Biochemist: How does a binder grip a mostly helical surface where greasy side chains lie among hydroxyl groups and acids? The site belongs to a DUF4279 domain-containing protein from Listeria, and the binder is a nanobody, numbered sequentially rather than by an antibody scheme.

Target: MSKTTVKAEFVAEGDYLEPEIISGLMQINPDEAWRKGEQIANKQKNRRTGSWSIGTNFEESFDVNEQLSKITIMLESKKDALQSMRETYNLEYAFIITIKIENNSKPAIHFNSDLIRFADLIKAEIGVDLYIYS

Starting nanobody: QVQLQESGGGLVQPGGSLRLSCAASGFSSSIYLDSWVRQAPGEGREWVSSIWSSNGATYYADSVKGRFTIARDNVKNTLYLLMDSLKSDDTAVYYCARIDRALGGMPSWGQGTQVTVSS

Folding the sequences together gives this model.
Amino acid sequence: MSKTTVKAEFVAEGDYLEPEIISGLMQINPDEAWRKGEQIANKQKNRRTGSWSIGTNFEESFDVNEQLSKITIMLESKKDALQSMRETYNLEYAFIITIKIENNSKPAIHFNSDLIRFADLIKAEIGVDLYIYS
Amino acid sequence: QVQLQESGGGLVQPGGSLRLSCAASGFSSSIYLDSWVRQAPGEGREWVSSIWSSNGATYYADSVKGRFTIARDNVKNTLYLLMDSLKSDDTAVYYCARIDRALGGMPSWGQGTQVTVSS
Repeated sequence: MSKTTVKAEFVAEGDYLEPEIISGLMQINPDEAWRKGEQIANKQKNRRTGSWSIGTNFEESFDVNEQLSKITIMLESKKDALQSMRETYNLEYAFIITIKIENNSKPAIHFNSDLIRFADLIKAEIGVDLYIYS
Repeated sequence: QVQLQESGGGLVQPGGSLRLSCAASGFSSSIYLDSWVRQAPGEGREWVSSIWSSNGATYYADSVKGRFTIARDNVKNTLYLLMDSLKSDDTAVYYCARIDRALGGMPSWGQGTQVTVSS
């Protein structure tokens, strides 16, 4: 029987993003990263912007803050780097929460004050992608 | 718009040292990131080191930590890379780059200087 799962990601995007430089400044290896214009594997399409991201796996969860806190813990010591990179590289930041709801088993969807403050500090958007099964 | 010109490359034996320079001219804001990036024949670009203009914070790739030092001379508007304990794996064209907020994050690149480490 499938169970409700949650994934959280932090994403940085920008046309001039250089993945190796971002990783070096952050001292974090990304889960995914690419430059604008890179060919998408097995497709005749190229990436429309540069991207650098870290995330959780999909995890069984009843509270999205469980996944979000794993990401913010990695990032809170990096606030000065994030602010400088955003301004200098003209980057856009987002926290993306993806929820796969199974059997009407809904997690708590609310954002605690620590996340809201940190997202505002780095000018990150917060997005929710909701997939409801059965 | 900034213009960047590298110099100081050359042929050196393993274990040797070199100092690369990157002279900057033209417009820059007070907030930018200077970087060294290298490219060996037939390979992609590899980031080497960066330094912030604002606070002088420095960053290094694991492959060069302890051997290379990045520095800026703000009076001369010149970026340096001091390379010690050179290895054959360090053979590459070395480029400097500046990413300046005033240019919307668009990088300015130098033309490169060749470093060859061979016995």

Structural biologist: Every structure and binding outcome here is a computed prediction, not a measurement. Each step alters the current lead, the best nanobody so far.

Biochemist: Start with W52→F in CDR2, where tryptophan rests on target S84, M85 and T88. Tighter, looser or the same?

Structural biologist: Tighter, as predicted, so this becomes the current lead. Phenylalanine meets target L25, S84 and M85, and the smaller ring may fit better. Binder I31 and Y59 gain packing, although L33 loses its contact and R101 its salt bridge.

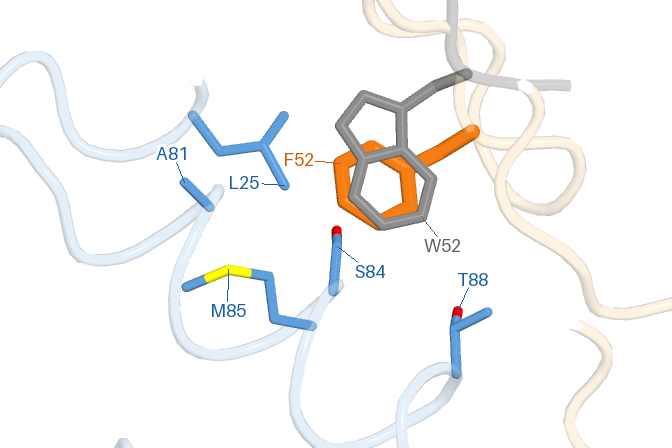
W52→F beside target L25, S84, M85 and T88, with the old side chain gray, the new one orange and target residues blue. Throughout, dashed lines are the polar contacts of just the one model drawn; the text counts only contacts that most of the models share.

Biochemist: What happens to affinity with F52→R, replacing the ring against target L25, S84 and M85?

Structural biologist: Predicted affinity falls. Arginine keeps target S84 and forms salt bridges with D80 and E87, but leaves L25 and M85. The ion pairs apparently cannot repay the lost hydrophobic contact.

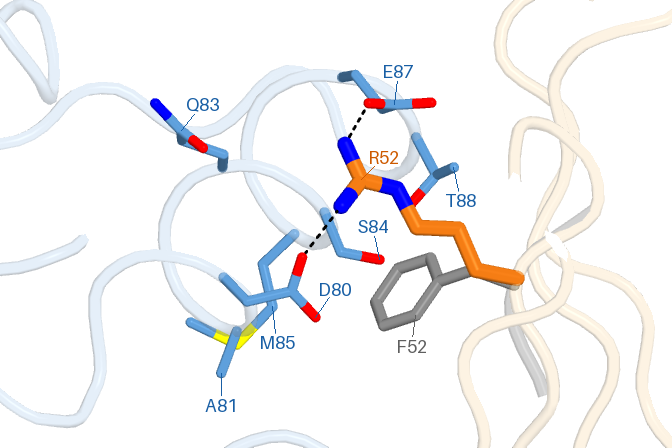
F52→R with target D80, S84, M85 and E87.

Biochemist: Is F52→H + P107→K likely to strengthen binding? Besides the ring, it replaces a CDR3 proline lying against target Y16 and E18.

Structural biologist: No, it is predicted to weaken it greatly. No reliable binding arrangement emerges, so contacts cannot explain the loss or divide the blame.

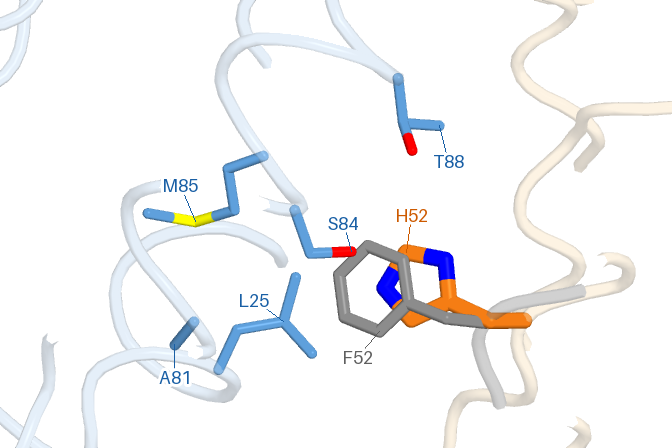
F52→H with target L25, S84 and M85.

Biochemist: F52→Q puts an amide where the ring meets target L25, S84 and M85. Is that a better or worse binder?

Structural biologist: Worse, in the model. Glutamine hydrogen-bonds to target S84 but gives up the ring's packing, which is probably worth more.

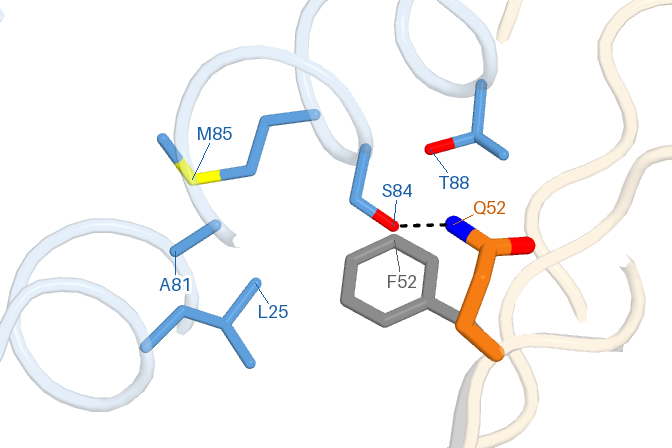
F52→Q with target L25, S84 and M85.

Biochemist: Binder I31, in CDR1, touches target E87 and T88. In which direction does I31→Y + F52→Y push binding?

Structural biologist: Sharply downward, by prediction. Y31 only grazes the target, and Y52 retains just target S84. The added hydroxyl may suit the greasy patch poorly, but either tyrosine could be responsible.

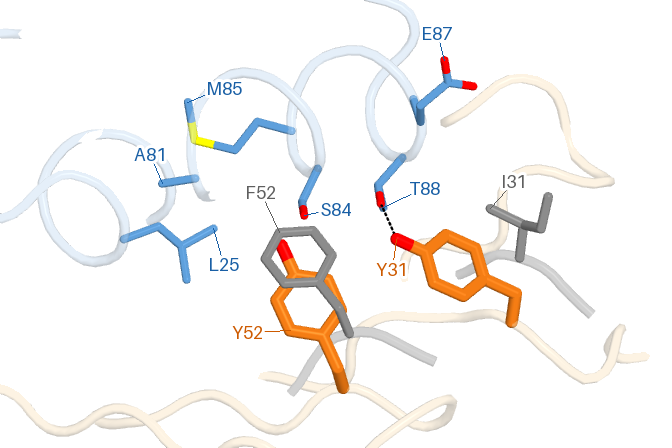
I31→Y + F52→Y with target L25, S84, M85, E87 and T88.

Biochemist: Evaluate G105→M. This CDR3 glycine brushes target Y16, T88, Y89 and N90.

Structural biologist: Computed affinity decreases greatly. Methionine skims only target Y16, though binder W47 gains target L25. The contacts explain little; perhaps the loop needs glycine's small size or backbone freedom.

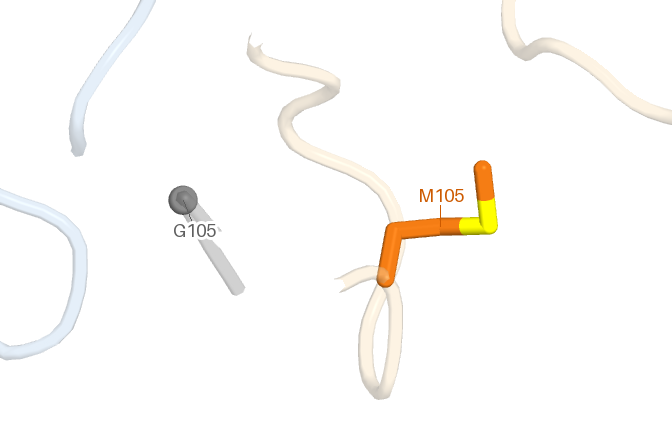
G105→M, with the old binder laid onto the new pose.

Biochemist: Your verdict on Y59→K, where the CDR2 tyrosine leans on target L25 and A81?

Structural biologist: Much looser, the model says. Lysine keeps target L25 but not A81, and binder F52 loses target M85. The broad tyrosine ring may support the neighboring packing in a way a flexible chain cannot.

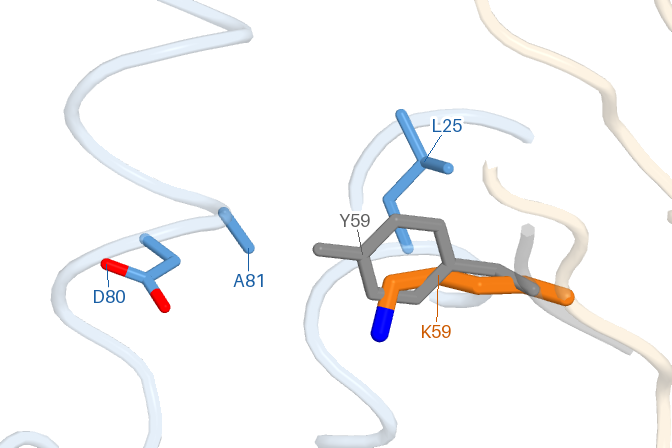
Y59→K with target L25, D80 and A81.

Biochemist: What does I31→V + P107→G do to affinity? The isoleucine contacts target E87 and T88, the proline Y16 and E18.

Structural biologist: Predicted affinity falls steeply. Valine holds only target E87, and glycine hardly reaches Y16. Both substitutions remove contact surface, and glycine may also slacken the loop.

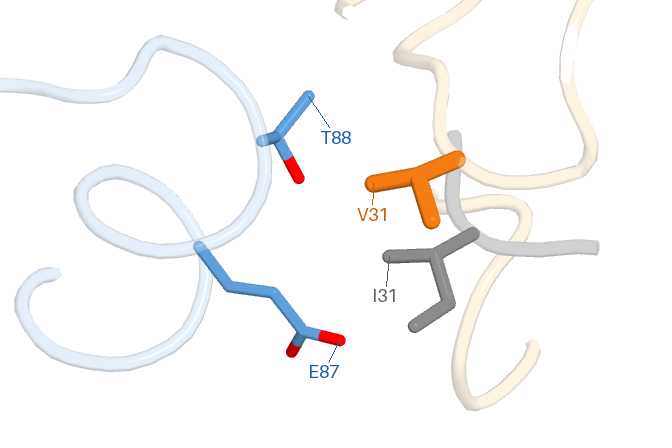
I31→V with target E87 and T88.

Biochemist: I31→N + M106→R changes that same isoleucine and a CDR3 methionine resting on target Y16. Is stronger binding likely?

Structural biologist: Yes, that is the prediction, and both substitutions join F52 in the current lead. Asparagine hydrogen-bonds to target T88, while arginine still lies against Y16. An amide suits threonine, and arginine can pair well with an aromatic ring, so either or both could be helping.

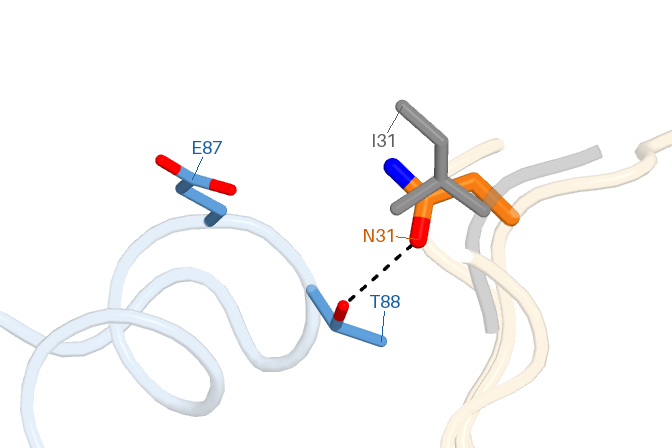
I31→N with target E87 and T88.

Biochemist: Binder F52 now contacts target L25, S84, M85 and T88. Is binding worse or better after F52→L?

Structural biologist: Far worse, as modelled. Leucine keeps only target S84. The hydrogen bonds from binder N31 to target T88 and from the binder's G104 backbone to target N90 also disappear. Hydrophobicity alone seems insufficient without the ring's shape and reach.

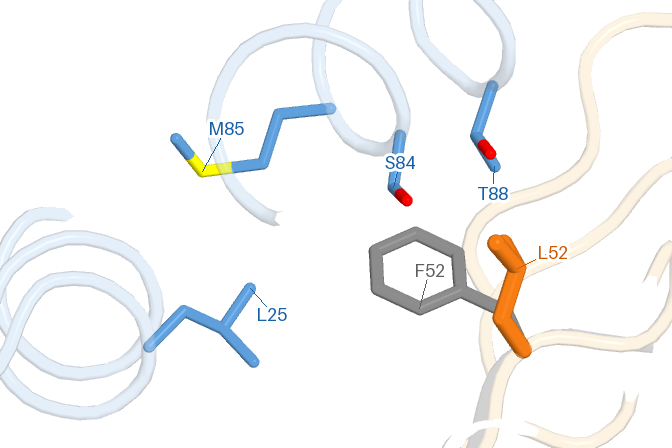
F52→L with target L25, S84, M85 and T88.

Biochemist: Which way does Y59→K + P107→L move binding? The tyrosine sits on target L25 and A81, the proline on Y16 and E18.

Structural biologist: Far downward in the prediction, and the nanobody docks differently. Lysine forms a salt bridge with target E20 but approaches the like-charged R35, while leucine lands on target S84 and E87. Losing both original side chains may destabilize the earlier arrangement.

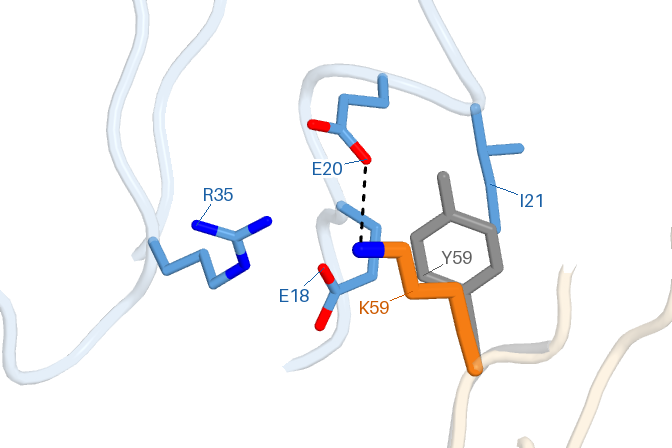
Y59→K with target E18, E20, I21 and R35, the old binder laid onto the new pose.

Biochemist: Assess F52→L + D100→Y, which replaces the ring along with a CDR3 aspartate that just grazes target T88.

Structural biologist: Expected affinity decreases greatly. Tyrosine likewise only grazes target T88, and leucine again keeps just S84. Since F52→L was very costly alone, it probably accounts for the loss.

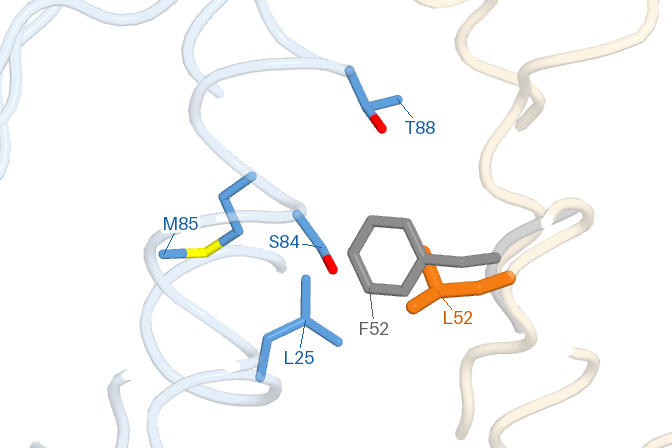
F52→L with target L25, S84, M85 and T88.

Biochemist: Tighter, looser or the same for Y32→T + P107→H? The CDR1 tyrosine brushes target T88, and the proline contacts Y16 and E18.

Structural biologist: Looser, by prediction. Threonine stays at the margin, and histidine keeps target E18 but loses Y16. That is a plausible cause, though the threonine may contribute.

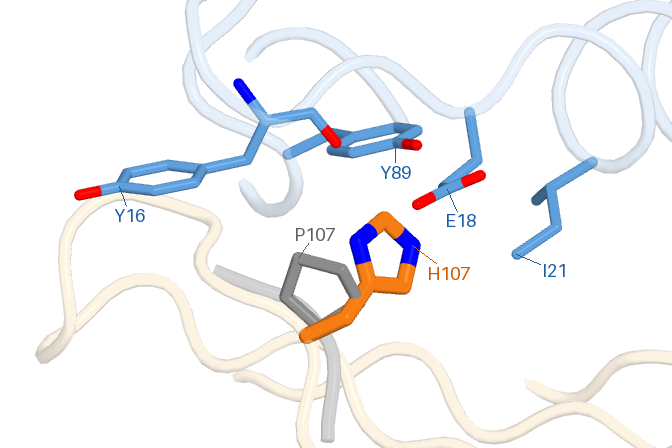
P107→H with target Y16, E18, I21 and Y89.

Biochemist: In CDR3, R101 hydrogen-bonds to the backbone of target E87 and rests on T88. What happens with R101→Y?

Structural biologist: Predicted affinity holds about steady, and the current lead keeps arginine. Tyrosine preserves the packing on target T88 without the hydrogen bond, suggesting that this bond is dispensable.

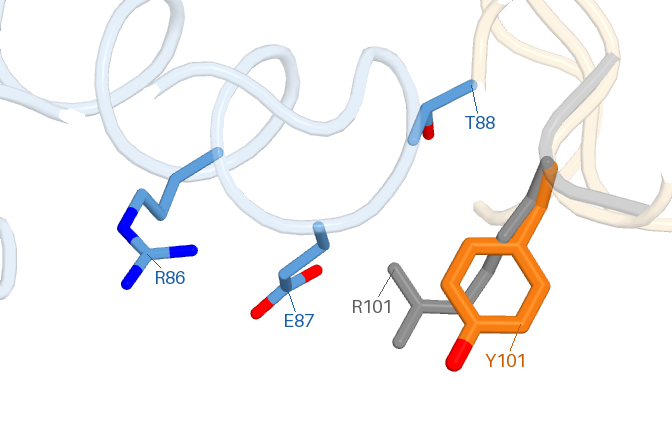
R101→Y with target R86, E87 and T88.

Biochemist: Is F52→T + R101→H likely to strengthen binding? It replaces that arginine and the ring on target L25, S84, M85 and T88.

Structural biologist: No, much weaker binding is expected. Both new side chains scarcely reach the target, and binder N31 and G104 lose their hydrogen bonds. Threonine is probably too short, although histidine's share is unresolved.

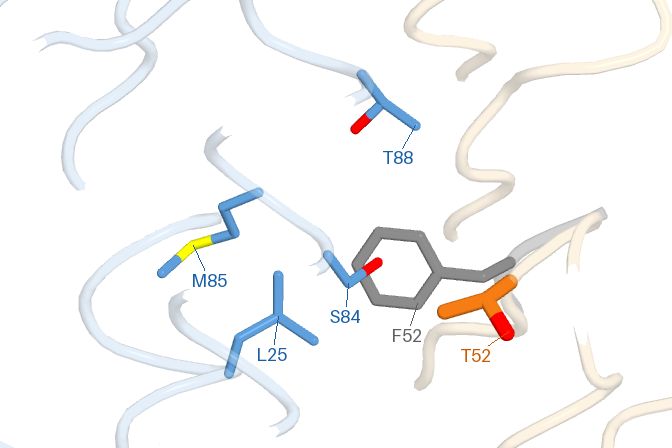
F52→T with target L25, S84, M85 and T88.

Biochemist: Binder N31 hydrogen-bonds to target T88, and R106 lies on target Y16. Does N31→Y + R106→P make a better or worse binder?

Structural biologist: A far worse one, in the model. Tyrosine finds no stable contact. The new proline still touches target Y16, but binder P107 no longer does, and G104 loses its hydrogen bond. Proline's constrained backbone may reshape CDR3.

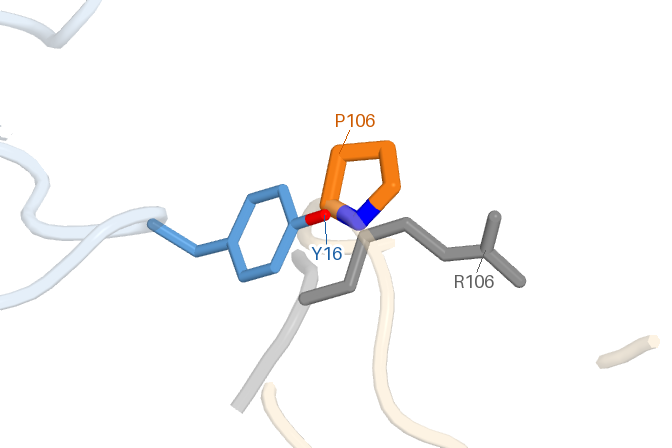
R106→P with target Y16.

Biochemist: Where does L103→E + R106→P push binding? The CDR3 leucine skims target Y16, where the arginine also rests.

Structural biologist: Downward, as computed. Glutamate has no lasting partner, and proline touches target Y16. Binder R101 gains a hydrogen bond to the backbone of target R86, but the same G104 and P107 contacts vanish. That repetition points to the proline without isolating it.

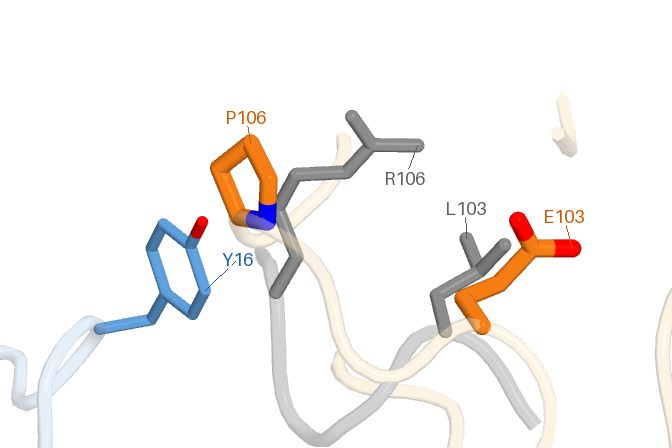
L103→E + R106→P with target Y16.

Biochemist: Evaluate F52→Q + I99→M. The ring covers target L25, S84, M85 and T88, and the CDR3 isoleucine meets I21 and Y89.

Structural biologist: Predicted affinity decreases greatly. Methionine keeps isoleucine's partners, while glutamine trades the ring's packing for a hydrogen bond to target Y89, and binder G104 loses its bond. Glutamine is the likelier culprit, having hurt on its own earlier.

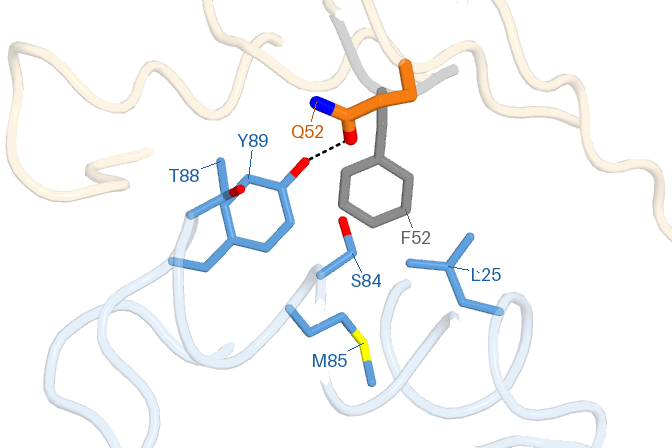
F52→Q with target L25, S84, M85, T88 and Y89.

Biochemist: Which design comes out best overall?

Structural biologist: The one carrying W52→F + I31→N + M106→R. It is predicted to bind far better than the starting nanobody, with a confidently modelled interface.

Final nanobody: QVQLQESGGGLVQPGGSLRLSCAASGFSSSNYLDSWVRQAPGEGREWVSSIFSSNGATYYADSVKGRFTIARDNVKNTLYLLMDSLKSDDTAVYYCARIDRALGGRPSWGQGTQVTVSS

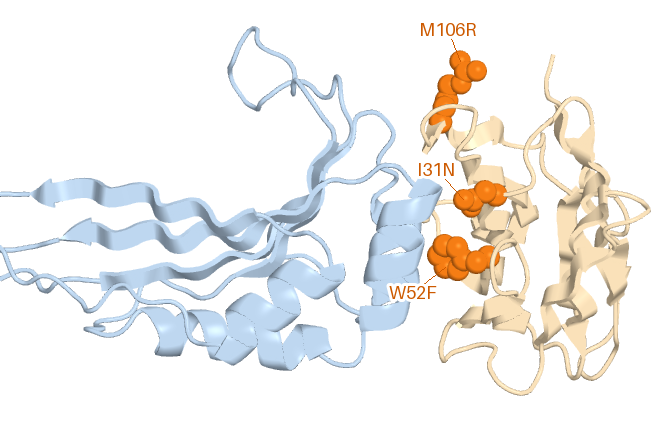
The final complex, with the target pale blue, the binder pale orange and the side chains that differ from the start as orange spheres.

Biochemist: So what does this target want from a binder?

Structural biologist: The predictions favor aromatic packing around target L25: phenylalanine at binder position 52, also covering target S84, M85 and T88, and tyrosine at 59, reaching target A81. They favor asparagine at 31 and arginine at 106 as a pair, facing target T88 and Y16 respectively.

In CDR3, they favor glycine at 105, proline at 107 against target Y16 and E18, and a loop shape that lets G104 bond to target N90. Position 101 accepts arginine or tyrosine against target T88. Binder I99 and framework R45, W47 and W109 complete the interface, though no step isolates their contributions.

They disfavor trading F52 for a charged, polar or aliphatic side chain, and putting lysine at 59. Tyrosine at 31 and proline at 106 also look risky, though they appear only in paired substitutions. At position 52 especially, a new salt bridge or hydrogen bond is not predicted to make up for a well-fitted ring.